# Shaping a minibinder against a Streptomyces Immunity 7 family protein

The target is an Immunity 7 family protein from an unclassified Streptomyces, and the sequence used here may be one domain of it.

Target sequence: MYEFHGWFGISEDPYEDDAQSLRSGVEELRARIGTVQWSSSCKVVLDVFNGLPVVTAAGQTNHKGYEAEQLDELVAYIARRFPGSWGLLHDRSDEGDLPNADNAFRVRVMRRGGESRSASIPSSRRAIR

The binding site consists mostly of β-strands. It includes the aromatic residues H5, W7, F49, W86 and H90, the aliphatic L88, V107 and V109, and charged residues such as D47, R111 and R117. The binder is a helical protein of 63 residues.

Starting design: QSEEEEEELFFKALAQLFEYITSQGKSNEEILRENPNLPDVLRKAIESEDLREAIKILADFLQ

Structure prediction before any mutation:
């Protein structure tokens, strides 16, 4: 079982966005998300909320595989293309195929388009209970 | 030393926030609709240069 939850605010500049450029970039990102064959148990969408473009990701698959790979590629794309972006991704696998403990959530933080405070949180199983 | 403790608390606060969000039985869309300030709260916490401030921002939201 692989489970993920993520939220990413989309921005081209850590201080100020050009509105027209950002709107164009958001359309590019929406198209990119649409190229992925997400399973019915997964939902990855770009919404605009109070004028802020936000990618939300949530899903659960039987095994860590295609969706996990596509999600990692999408996050890397966001970091490169939108260097003002911020967000976090929370994922878990029970098959020993993540760097952290199998039954704990890994928390990864995106800051300013790619800097990450991410760490495996060995105690996240206590936070989950 | 104390920075290491603050980082651990920050990640614990993030994990608690996600547990809160995922335990609601609601979609991300419903959660954003009901909590229109949540993206701003997350941005401020993630972008803070001071981990104690970041932890406080998350804790205040979770109250």
């Amino acid at each position: 079982m692989y489970e993920f939850h993520g939220w990413f605010g989309i921005s081209e500049d850590p201080y100020e966005d050009d509105a027209q450029s950002l709107r164009s970039g958001v359309e590019e990102l929406r198209a990119r998300i649409g190229t992925v064959q997400w399973s019915s148990s997964c939902k990855v969408v770009l919404d605009v909320f109070n004028g802020l473009p936000v990618v939300t990701a949530a899903g659960q698959t039987n095994h860590k595989g295609y969706e996990a790979e596509q999600l990692d590629e999408l996050v890397a794309y966001i970091a490169r293309r939108f260097p003002g972006s911020w967000g976090l991704l929370h994922d878990r696998s029970d098959e020993g195929d993540l760097p952290n403990a199998d039954n704990a959530f890994r928390v990864r933080v995106m800051r300013r388009g790619g800097e990450s405070r991410s760490a495996s949180i060995p105690s996240s199983r206590r936070a989950i209970r | 030393q104390s920075e290491e403790e603050e980082e651990e608390l920050f990640f614990k606060a993030l994990a608690q926030l996600f547990e809160y969000i995922t335990s609601q039985g609601k979609s991300n869309e419903e959660i954003l609709r009901e909590n229109p300030n949540l993206p701003d709260v997350l941005r401020k916490a993630i972008e803070s240069e001071d981990l104690r401030e970041a932890i406080k921002i998350l804790a205040d939201f979770l109250q």

The structures and all effects on binding come from computational prediction, so they are plausible estimates rather than measurements. Each trial mutates the current lead, the best design so far, and is compared with it. Mutations always name binder residues.

## Helices 2 and 3 on the strands

Trial 1, E29→R, leaves predicted binding about the same. In helix 2, E29 places a negative charge near the target's D47. Arginine turns this into a salt bridge and also lies against target F49. The chemistry looks complementary, but the ranking does not reflect it, and the starting design remains the current lead.

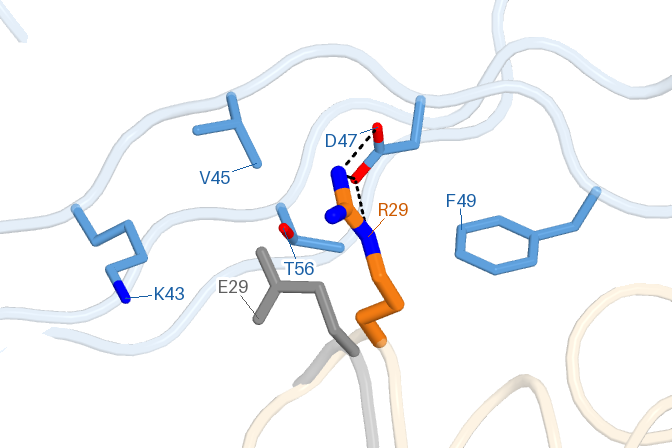
E29→R near target D47 and F49, with the old side chain in gray, the new one in orange and target residues in blue. In every panel, a dashed line is a polar contact in that particular model; only those that persist from model to model count as bonds in the text.

In trial 2, I46→W is predicted to impair binding severely. The helix 3 isoleucine rests on target W86, G87, V109 and R111. Tryptophan keeps these contacts, reaches L88 and hydrogen bonds to the backbone of G87 and M110. The added contacts do not explain the loss, although so large a ring may be hard to accommodate here.

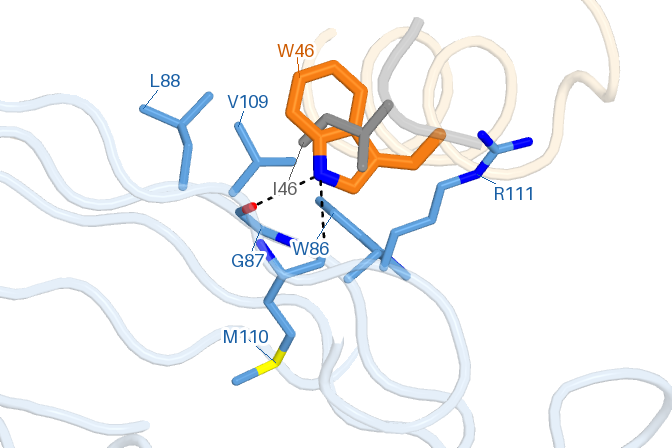
I46→W among target W86, G87, L88, V109, M110 and R111.

## Helix 1 and the surrounding positions

With F18→M in trial 3, predicted affinity rises. Methionine touches the same target residues from helix 1 as phenylalanine does: H5, L88 and H90. Elsewhere, binder E19 gains contact with target S123 and S124, while binder L14 leaves L88 and binder N28 loses its hydrogen bond to target W7. A flexible side chain may let the helix settle more comfortably. This variant becomes the current lead.

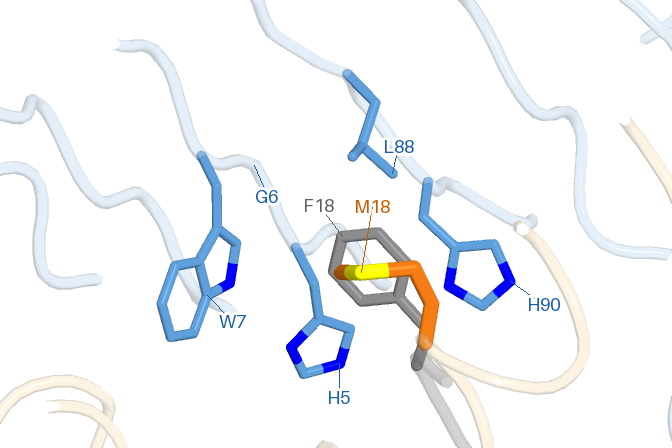
F18→M beside target H5, L88 and H90.

Trial 4, L62→M, ranks level with the current lead and is not kept. Neither side chain at this helix 4 position makes steady contact with the target. Binder E19 loses its hold on target S124, at no evident cost.

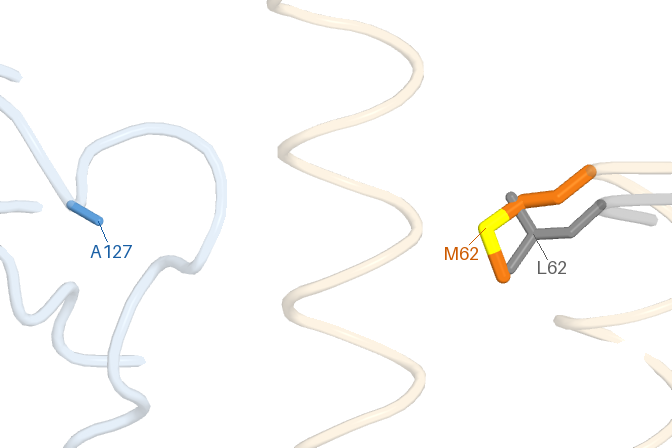
L62→M, shown with target A127.

Trial 5 combines L42→F + I46→E and produces a large predicted loss. In the current lead, these helix 3 residues cover a patch that includes target W7, W86 and V109. The variant cannot be placed on the target with confidence, so its contacts are unknown. Crowding by phenylalanine or a charge on a largely nonpolar surface could be responsible.

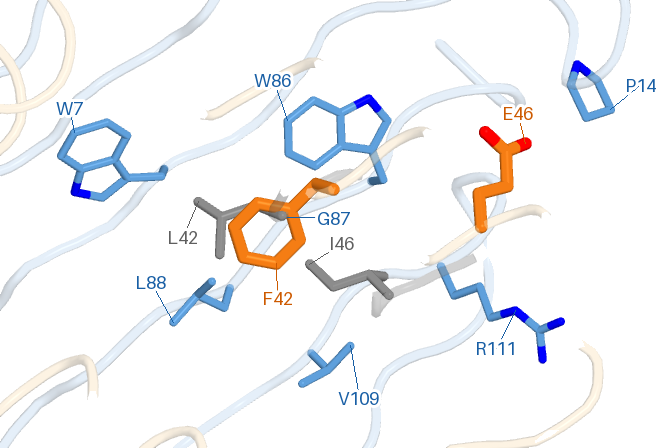
L42→F + I46→E laid onto the earlier design's pose, near target W7, W86 and V109.

K12→R, in trial 6, makes no appreciable difference to predicted affinity. This helix 1 side chain keeps its positive charge and trades contact with target I128 for I121, apparently an even exchange. Lysine stays.

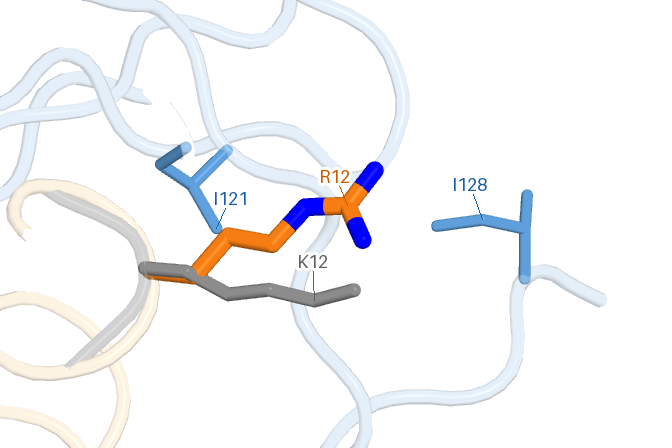
K12→R with target I121 and I128.

The calculation is likewise indifferent to R43→Q in trial 7. Both side chains lie against target W86 from helix 3, which suggests that this contact needs no positive charge. New contacts elsewhere, including binder M18 with target W7, do not displace the current lead.

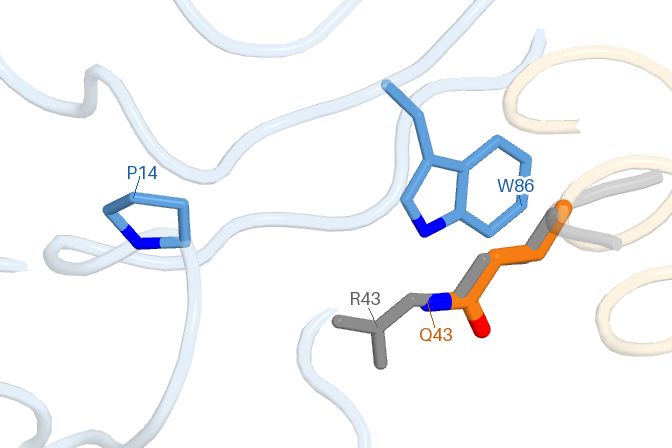
R43→Q near target P14 and W86.

Trial 8, F11→I, ranks lower. The helix 1 phenylalanine spreads over target V107, V109, R117, S118 and A119, whereas isoleucine reaches only R117 and I121. Binder M18 also loses target H5, and E19 loses S124. A shorter, branched side chain seems unable to cover the valines as the ring does.

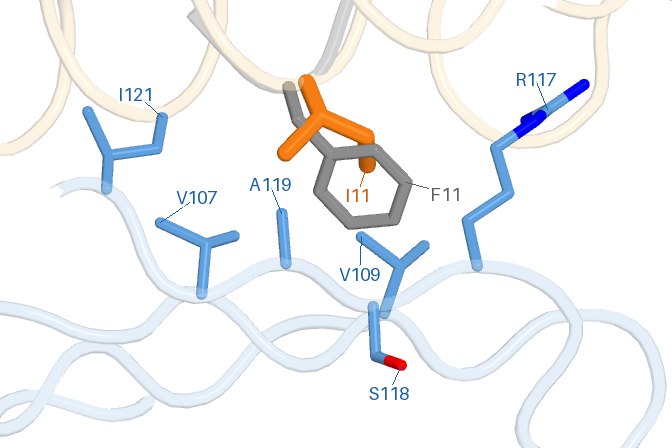
F11→I against target V107, V109, R117, S118, A119 and I121.

## Charged and polar contacts

Predicted binding holds steady in trial 9, E49→D. From the loop after helix 3, glutamate forms salt bridges with target R111 and R112. The shorter aspartate keeps only the one to R111, so the link to R112 appears dispensable. The current lead is unchanged.

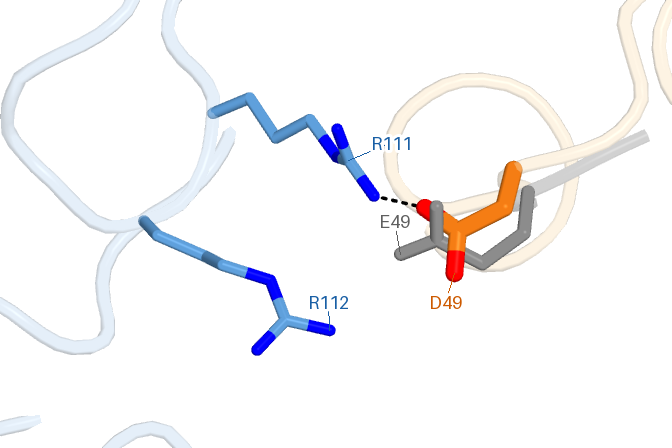
E49→D beside target R111 and R112.

In trial 10, E7→F + E47→R is disfavored by the calculation. Phenylalanine in helix 1 replaces a salt bridge to target R117 with simple packing. In helix 3, R47 stays on target W86 and hydrogen bonds to target S11 and the G84 backbone, but its own backbone no longer bonds to R111. Binder I46 also loses target V109. Removing acidic residues near the target's arginines may be costly, though the mutations cannot be judged separately.

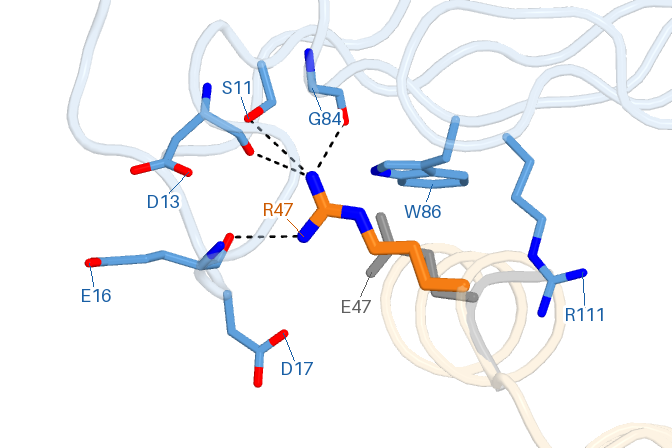
E47→R with target S11, G84, W86 and R111.

Trial 11, K12→Q, is neutral in the prediction and is set aside. Like arginine before it, glutamine shifts from target I128 to I121. Charge seems to matter little at this position.

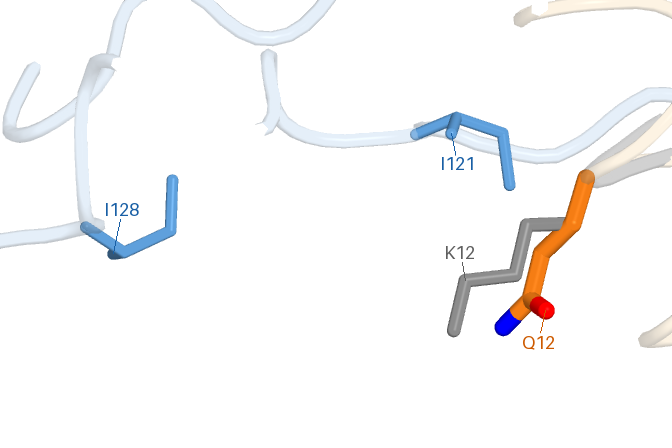
K12→Q with target I121 and I128.

Trial 12 introduces I21→N + N28→D, and predicted affinity is essentially unchanged. Asparagine in helix 1 still touches target W7. In helix 2, D28 keeps the contacts with W7 and T56 and adds hydrogen bonds to target H5 and W7. These may offset the loss of a hydrophobic side chain, or both mutations may matter little. Neither is carried forward.

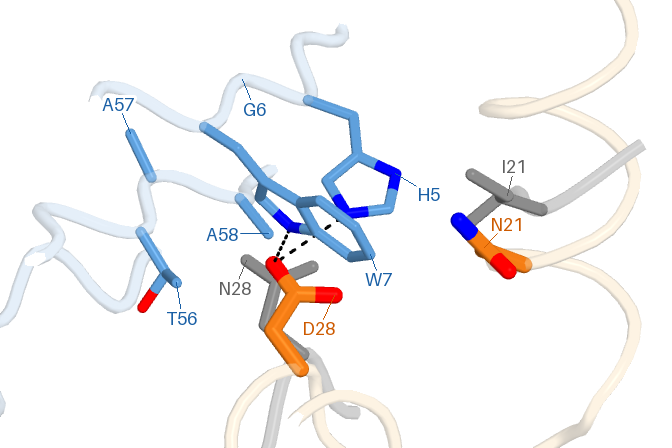
I21→N + N28→D around target H5, W7 and T56.

T22→Q + I46→T, in trial 13, also ranks alongside the current lead without replacing it. Q22 in helix 1 stays on target H5 and adds a hydrogen bond to H90. T46 gives up packing on target W86 and G87 but keeps V109, and its backbone bonds to R111. A small, uncharged residue thus seems tolerable at position 46, at least in this pairing.

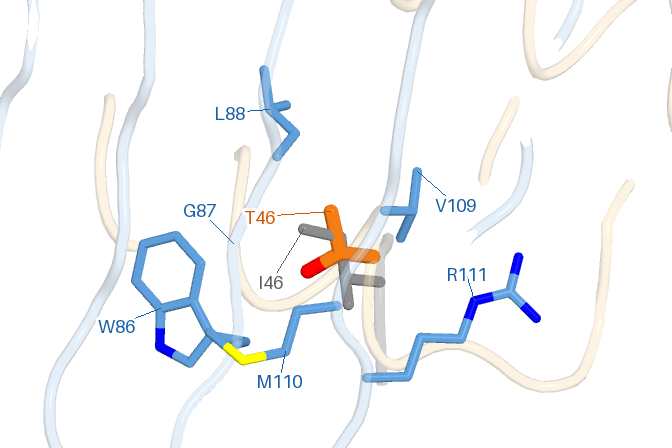
I46→T near target W86, G87, V109 and R111.

## Helix 2 and the surface around target W7

Trial 14, E29→R + L32→S, is predicted to improve binding. E29 only grazes target K43, whereas arginine lies along V45 and T56 and forms a salt bridge with D47. S32 replaces leucine's packing on target W7 with a hydrogen bond and still touches F49. Binder M18 shifts from target H5 to W7, and L14 regains L88.

Since E29→R alone was neutral in the starting design, the smaller serine may let arginine and its neighbors sit better, but serine is never tested alone. Both mutations enter the current lead.

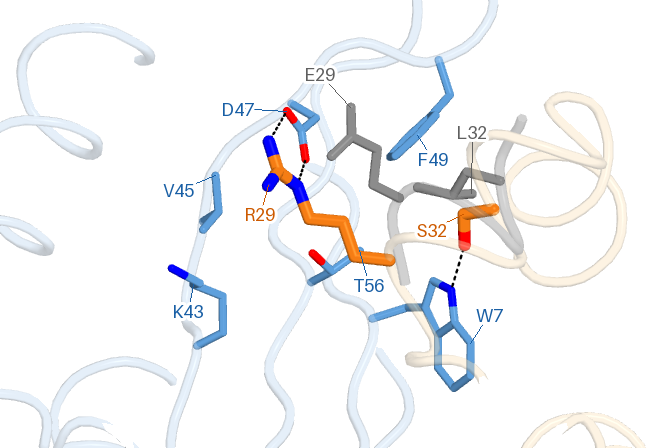
E29→R + L32→S with target W7, V45, D47, F49 and T56.

In trial 15, N28→P brings a predicted gain. Asparagine touches target W7 and hydrogen bonds to the backbone of G6 and A57. Proline gives up those bonds and fits against H5, G6, W7 and T56. Binder M18 regains target H5, L38 meets W7, and P39 meets V54. Proline often suits the start of a helix, and its compact ring may both steady helix 2 and match this surface. It is carried forward.

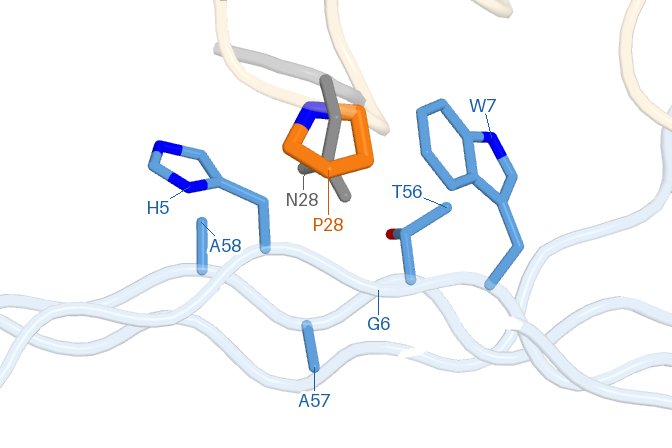
N28→P against target H5, G6, W7, T56 and A57.

Predicted affinity falls in trial 16, R29→Q + P39→I. Glutamine hydrogen bonds to target K43 and D47, avoiding arginine's like-charge approach to K43, but gives up the salt bridge and the packing on V45 and T56. In helix 3, I39 keeps target F49 and V54 and adds W86. Farther away, binder E7 and F11 lose target R117, and L14 loses L88. Either mutation might have shifted the binder on the site.

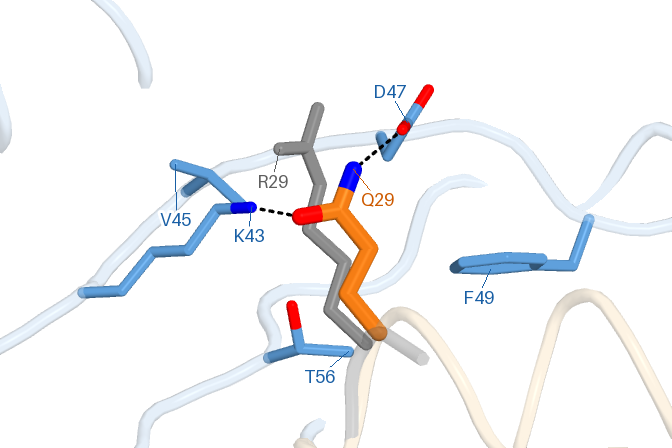
R29→Q among target K43, V45, D47 and T56.

Trial 17, E7→D + P28→L, ranks far lower. Aspartate preserves the salt bridge to target R117, while leucine keeps target W7 and T56 but loses H5 and G6. Binder R29 also loses target T56, D40 loses L52, and E49 loses its bridge to R112. The poorer fit at position 28 is a plausible cause, although the shorter acid at position 7 may contribute.

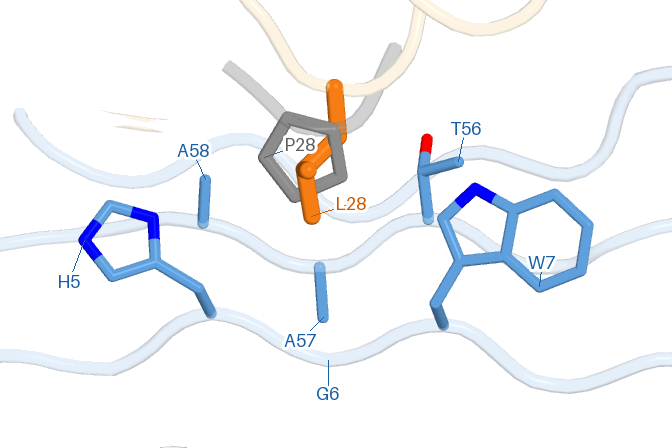
P28→L beside target H5, G6, W7 and T56.

## Helix 1 and the strand bearing target R117

Trial 18 applies K12→Q to the current lead, again with no real change in predicted binding. Lysine now only brushes target I121, and glutamine has no lasting target contact. The backbone hydrogen bond from binder E47 to target R111 disappears without evident penalty. Lysine is retained.

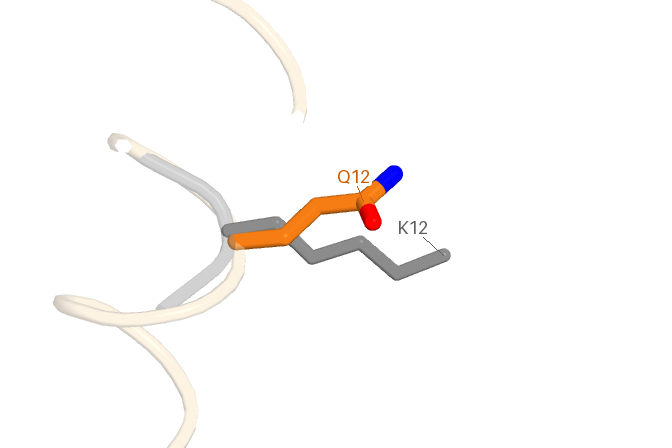
K12→Q, with no target residue close enough to be drawn.

In trial 19, F11→L + R43→F is predicted to impair binding. Leucine keeps target R117 and A119 but loses V107, V109 and S118. F43 lies on target W86 as arginine does, and new salt bridges from binder E47 to target R111 and R112 do not make up the difference. The lost valine contacts echo F11→I and point toward position 11, though F43 may share responsibility.

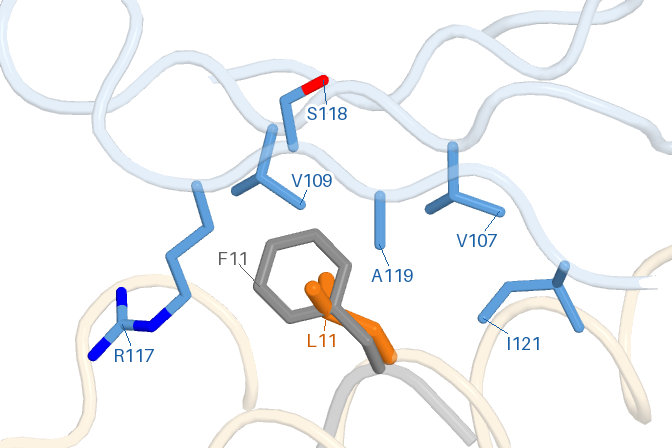
F11→L near target V107, V109, R117, S118 and A119.

## What the target asks of a binder

The best design overall comes from trial 15 and carries F18→M + N28→P + E29→R + L32→S. It ranks far higher than the starting design, and its interface is predicted with confidence.

Final design: QSEEEEEELFFKALAQLMEYITSQGKSPREISRENPNLPDVLRKAIESEDLREAIKILADFLQ

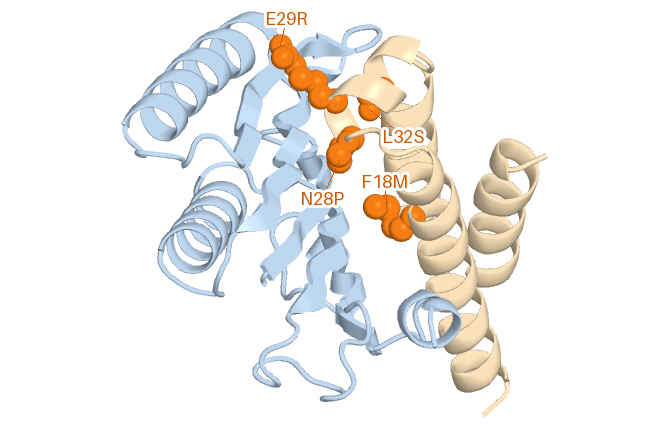
The final complex, with the target in pale blue, the binder in pale orange and side chains that differ from the start as orange spheres.

In helix 1, the predictions favor phenylalanine at position 11 to cover target V107 and V109, and flexible methionine at 18 against target H5, W7 and H90. In helix 2, they favor compact proline at 28, together with arginine at 29 facing target D47 and serine at 32 bonding to target W7, the latter two supported as a pair. In helix 3, the favored design keeps medium-sized hydrophobic residues, L42 and I46, over target W86 and its neighbors. Acidic residues at binder positions 7 and 49 complement target R117 and R111, while positions 12 and 62 appear permissive.

The predictions argue against a smaller aliphatic residue at 11 and tryptophan at 46. They also disfavor the binder combinations F42 with E46, F7 with R47, Q29 with I39, and D7 with L28. Extra hydrogen bonds and salt bridges do not reliably raise predicted affinity here, and a close fit to the strand surface appears to matter more.